# Mutating a minibinder against a sigma-70 domain protein

The target was an RNA polymerase sigma-70 domain-containing protein from Gemmataceae.

Target sequence: MSFLGADMSRMKLPSMGEIHRLGRLEPRQRAVLKLRTGCAPLNAEELAFVIPERREEAAVVRPRTLQEVGNLLGLTRERIRQIQDSALRTLEQEEEEAVVRRRGRRKVSR

Starting binder: SEEELEEEYYRALDALDQEMVRKLRAGRATVREFRAFSKALMEAREVIERMSPRERRRALREAIRILRRDLRELKAS

Co-folded model of the target and the binder:
Amino acid sequence: MSFLGADMSRMKLPSMGEIHRLGRLEPRQRAVLKLRTGCAPLNAEELAFVIPERREEAAVVRPRTLQEVGNLLGLTRERIRQIQDSALRTLEQEEEEAVVRRRGRRKVSR
Amino acid sequence: SEEELEEEYYRALDALDQEMVRKLRAGRATVREFRAFSKALMEAREVIERMSPRERRRALREAIRILRRDLRELKAS
């Protein structure tokens, strides 16, 4: 089994537009993605999902494993993975909609 | 033992997962690519979990080898 089957050495850089869409996610989804990636600190709404005694630890901005995020939120690794997948699906759908909107104009032969 | 093999498998998974997270954060992977990768890892885990104990041990050894190879290739990119 070859993971992905694609040439991983040529993965494209994500655009800043993809990152900006975190605001459309539910607060728990944003917390999970931020804790996973370390892309930005949690705001107060997001921090509320972290168990109280671990909030100082969660304030450190860094990438984390699914298990580490689960420890911070008091959820299992699998539950964190599910939340992450739902968040990523939302972001992927928004990107697909943006592409469709750009293509929505019927091409005139050029 | 099977427990030791499973721990080794989860460590290999976490290492590859962390490298993918690093790529996503650095802008070297798209959200679409990261999601597809995460789903492939989950699907492979589910297949292994449904195997008989004998088959599972063989599959875990092979999966560990593949994950380590993929990690090396991903780090080289």

Every structure and outcome here was predicted, and none was measured.

## G27I

Binder G27 sat in the loop between helices 1 and 2, without lasting contact with the target. The mutation was computed to be unfavorable, and the binder could no longer be placed with confidence. The turn may have needed a backbone shape that glycine adopts easily and β-branched isoleucine resists.

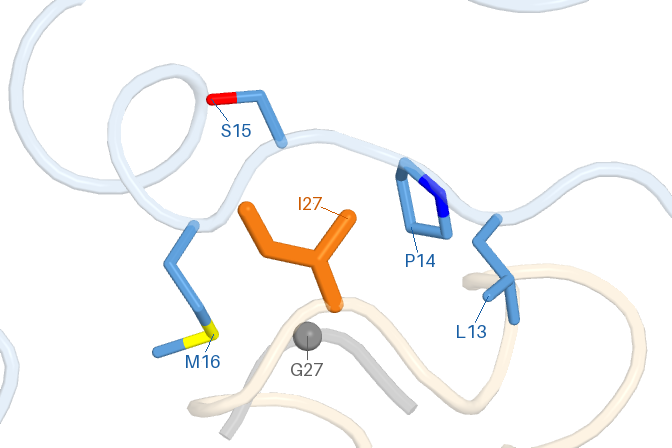
G27I near target L13, P14, S15 and M16, with the old side chain gray, the new one orange and target residues blue. In every panel, a dashed line is a polar contact in that particular model; the text follows the consensus of the predictions, so the two can differ.

## D17S and T30N

Binder D17, on helix 1, formed a salt bridge with target R36, while loop residue T30 grazed target L13. Together the mutations were computed to be unfavorable, leaving no reliable binding mode. Losing the salt bridge was a plausible cause, though neither change was tested alone.

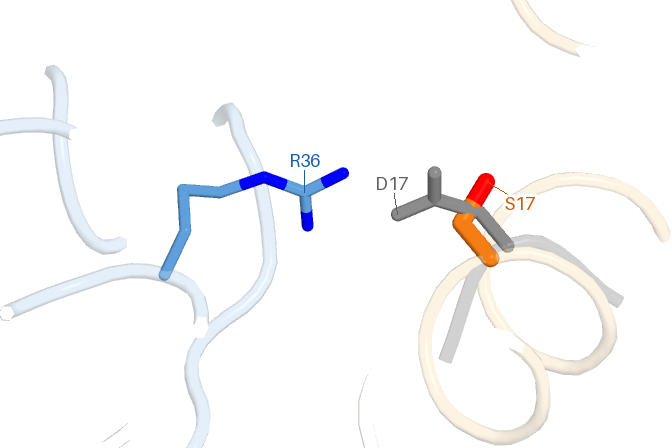
D17S beside target R36, with the mutant laid onto the earlier pose.

## L16D and L74F

Neither binder L16 on helix 1 nor L74 on helix 3 steadily touched the target. The computed effect was unfavorable, and the docking became uncertain. Lost contacts could not explain this, but either mutation might have disturbed the binder's own helical packing.

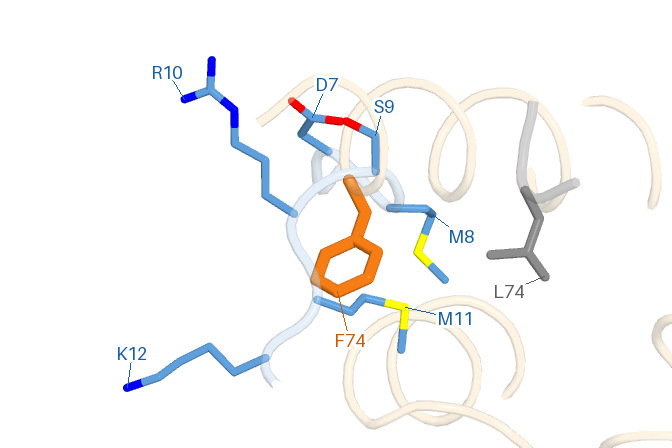
L74F near target residues D7 to K12, with the mutant laid onto the earlier pose.

## V21D

On helix 1, binder V21 rested against target R36 and T37. Aspartate was computed to be unfavorable and gave no dependable complex. Even with an arginine nearby, stripping water from a carboxylate here probably cost more than pairing could repay.

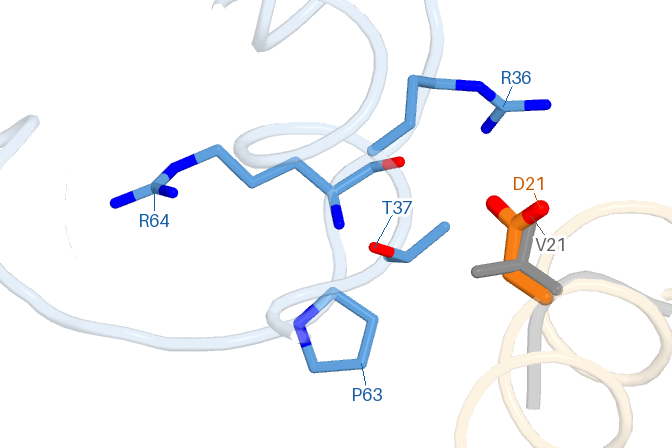
V21D among target R36, T37, P63 and R64, superposed on the earlier pose.

## L41R

Binder L41, on helix 2, had no persistent target partner. The mutation was computed to be neutral and was not kept. The binder shifted, but the arginine found no partner either, suggesting that this side chain contributed little to recognition.

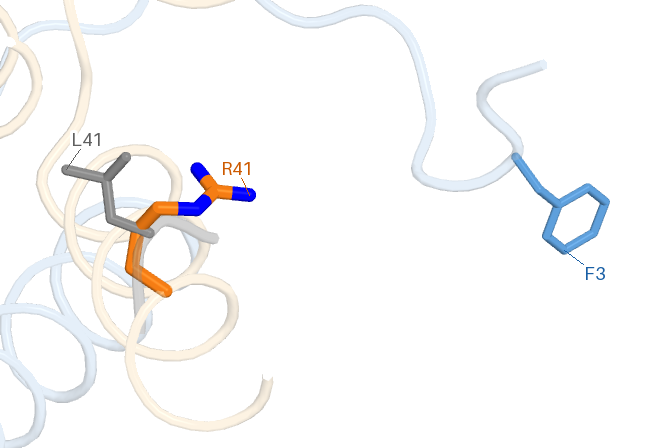
L41R with target F3.

## D70M

Binder D70 lay on helix 3, making no regular contact with the target. Methionine left the computed outcome essentially unchanged. In a shifted pose it met target M8, while binder R32 and R35 gained packing against target E92 and D85, respectively. Added contacts alone were evidently not enough, and the starting sequence remained the best design so far.

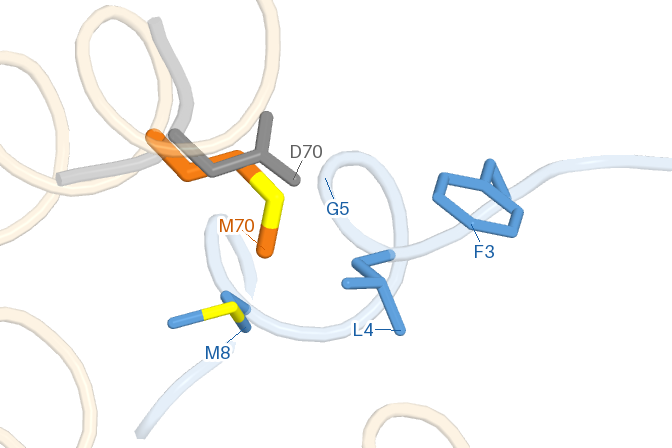
D70M with target F3, L4, G5 and M8.

## K39E

Binder K39, on helix 2, only brushed target D85. Reversing its charge was computed to be unfavorable, with no trustworthy placement of the binder. Repulsion between the new glutamate and target D85 may have been responsible.

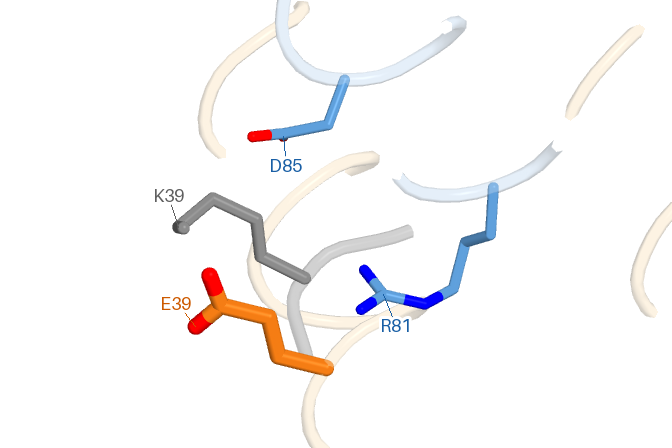
K39E near target R81 and D85.

## A40R and M42E

On helix 2, binder A40 lightly touched target L4, and M42 lay against target R81. This pair was computed to be favorable and became the best design so far. Binder E42 kept the packing with target R81 and added a salt bridge to it, despite the like charge of target E78 nearby. Binder R40 merely skimmed target F3, L4 and G5. The salt bridge seemed the likelier source of the gain, but no mutant separated the two changes.

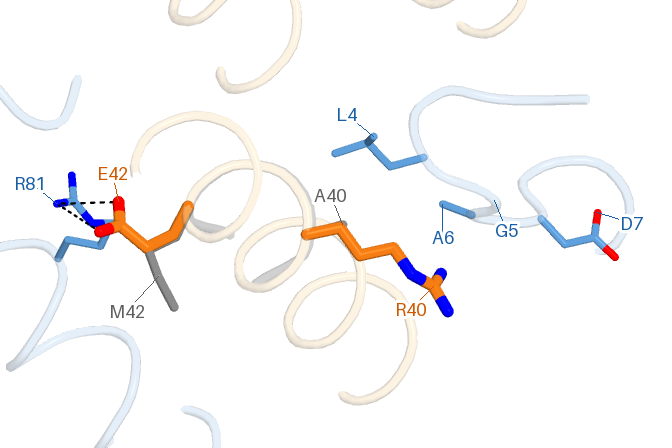
M42E and A40R with target L4, G5, A6, D7 and R81.

## Q18M

In that design, binder Q18 on helix 1 hydrogen-bonded to the backbone of target R64 and leaned on T65. Methionine was computed to be favorable and was carried forward. It stretched along target P63, R64 and T65. A flexible nonpolar chain covering this loop was probably worth more than a hydrogen bond for which water could compete.

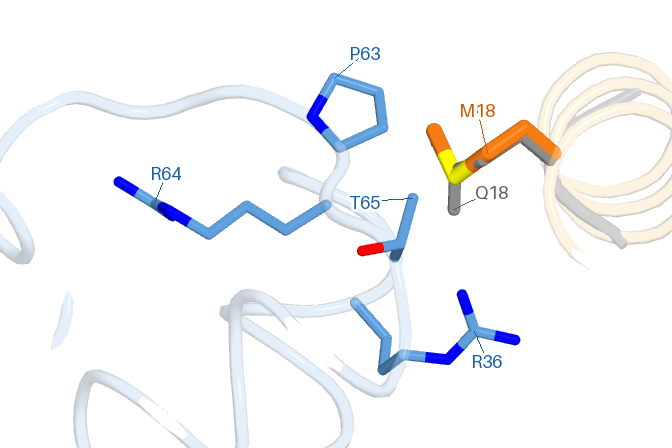
Q18M with target R36, P63, R64 and T65, the old binder laid onto the new pose.

## D17Y

Binder D17 was still paired with target R36. Tyrosine was computed to be strongly unfavorable, and no convincing pose emerged. Since mutants carrying small serine and bulky tyrosine had both suffered, the missing negative charge was the simplest shared explanation, perhaps worsened here by crowding.

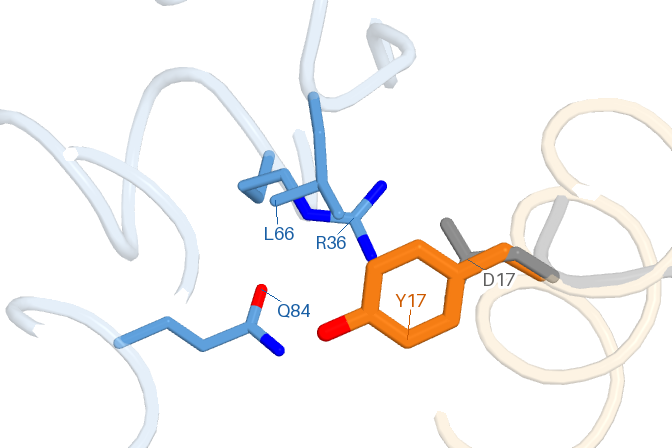
D17Y near target R36, L66 and Q84, superposed on the earlier pose.

## Y10K and M18D

On helix 1, binder Y10 lay against target R77, and M18 covered target P63, R64 and T65. The double mutant was computed to be unfavorable. Binder K10 held no steady contact, while D18 formed a salt bridge with target R36 and retained only T65 of the loop. The pose moved, and binder D17 gained a hydrogen bond to target Q84. The new polar contacts apparently did not repay the lost packing, though either mutation could have been to blame.

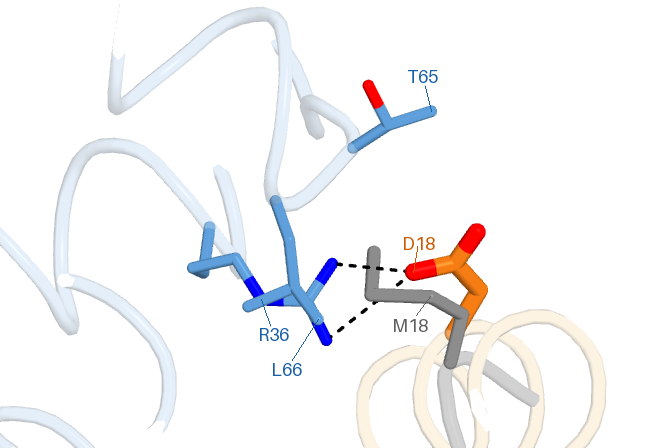
M18D with target R36, T65 and L66, the old binder laid onto the new pose.

## V21E

Binder V21 still sat against target R36 and T37. Glutamate was computed to be highly unfavorable, leaving the binder's position unresolved. Its extra reach did not avoid the trouble seen with aspartate, which suggested that this spot tolerated negative charge poorly.

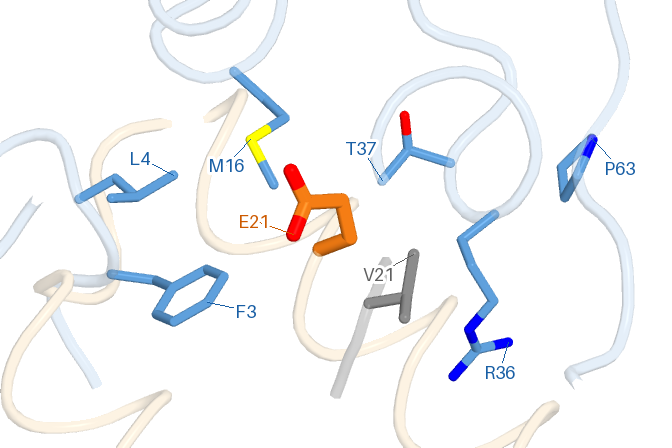
V21E with target residues including M16, R36, T37 and P63.

## R25Q and R32E

Binder R25 on helix 1 contacted target T37, and R32 on helix 2 made salt bridges with target E92 and E96. The computed effect was neutral, and the pair was not retained. Binder Q25 preserved the contact with target T37, whereas E32 scarcely reached target E92. The lost bridges may have been exposed to water and worth little, unless the mutations offset each other.

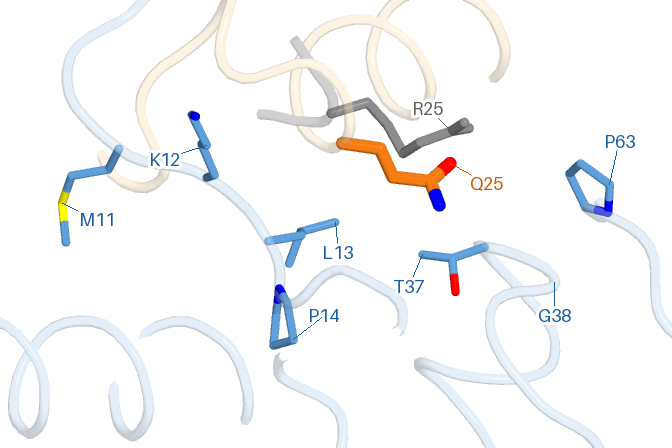
R25Q with target residues including P14, T37, G38 and P63.

## S38Q

Binder S38, on helix 2, made only glancing contact with target Q84. Glutamine was computed to be strongly favorable, and this mutant became the best design so far. Binder Q38 hydrogen-bonded to target R36 and Q84, its longer side chain probably spanning a gap that serine could not. Target R77 also exchanged its salt bridge with binder D14 for one with E42, and came against binder R45 despite their like charges.

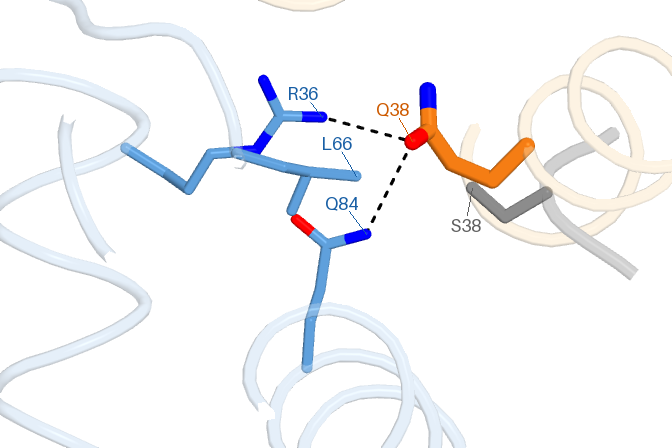
S38Q with target R36, L66 and Q84.

## V21T

Binder V21 now rested on target R36. Threonine was computed to make no appreciable difference, so valine stayed. Binder T21 touched target T37 instead, and binder R25 gained packing against target T37 and C39. Unlike the acids, threonine is uncharged and shaped like valine, which probably explained the tolerance.

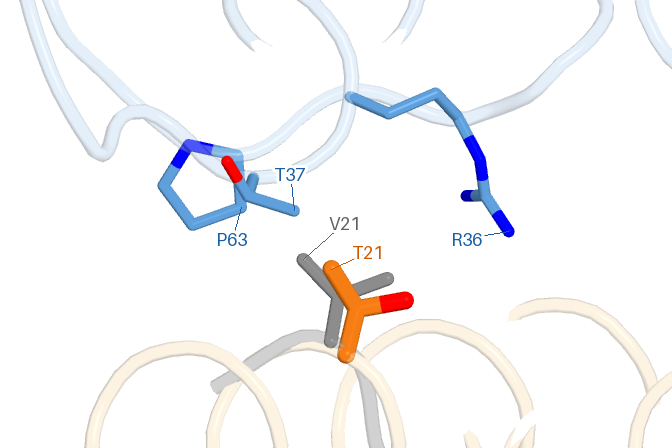
V21T beside target R36, T37 and P63.

## V31L

At the start of helix 2, binder V31 nestled against target L88. Leucine was computed to be unfavorable and was dropped. It contacted target L91 instead, while target R77 left binder E42 and R45 for Y10 and D14. The larger side chain may have fitted poorly beside target L88, with effects reaching along the helix.

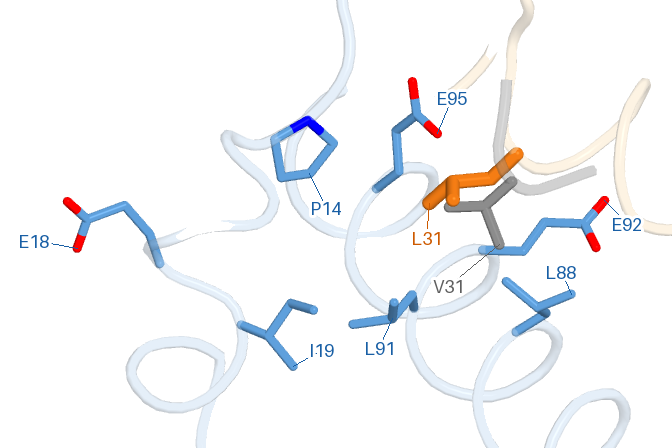
V31L with target residues including I19, L88, L91 and E92.

## The final design

The best design overall carried Q18M, S38Q, A40R and M42E. It was computed to be far more favorable than the start, with a confidently predicted interface.

Final binder: SEEELEEEYYRALDALDMEMVRKLRAGRATVREFRAFQKRLEEAREVIERMSPRERRRALREAIRILRRDLRELKAS

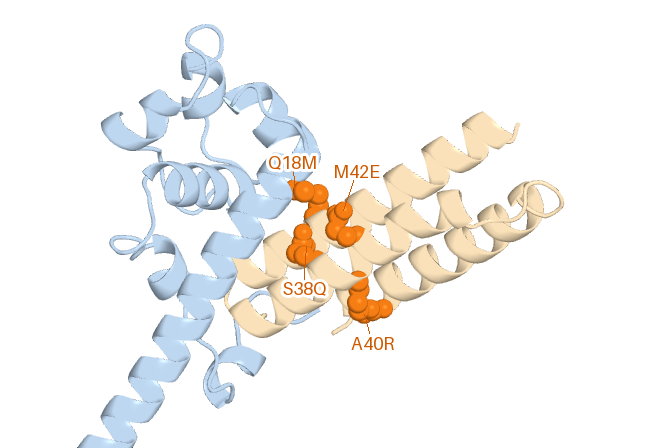
The whole final complex, with the target pale blue, the binder pale orange and side chains that differ from the start as orange spheres.

## What this target wants

The predictions favored a binder organized around target R36, with aspartate at binder position 17 for a salt bridge and glutamine at 38 to link target R36 and Q84. Nearby, they preferred methionine at 18 along the target's P63 to T65 loop, and a small uncharged residue, valine or threonine, at 21.

On helix 2, valine at 31 suited target L88. Glutamate at 42 paired with target R77 and R81, although its benefit was seen only alongside A40R. Binder F34 lay on target L88, and binder R35 bridged to target D85 and E92, but neither was varied.

The predictions argued against acids at binder positions 21 and 39, leucine at 31, isoleucine in place of the loop glycine at 27, and giving up the aspartate at 17.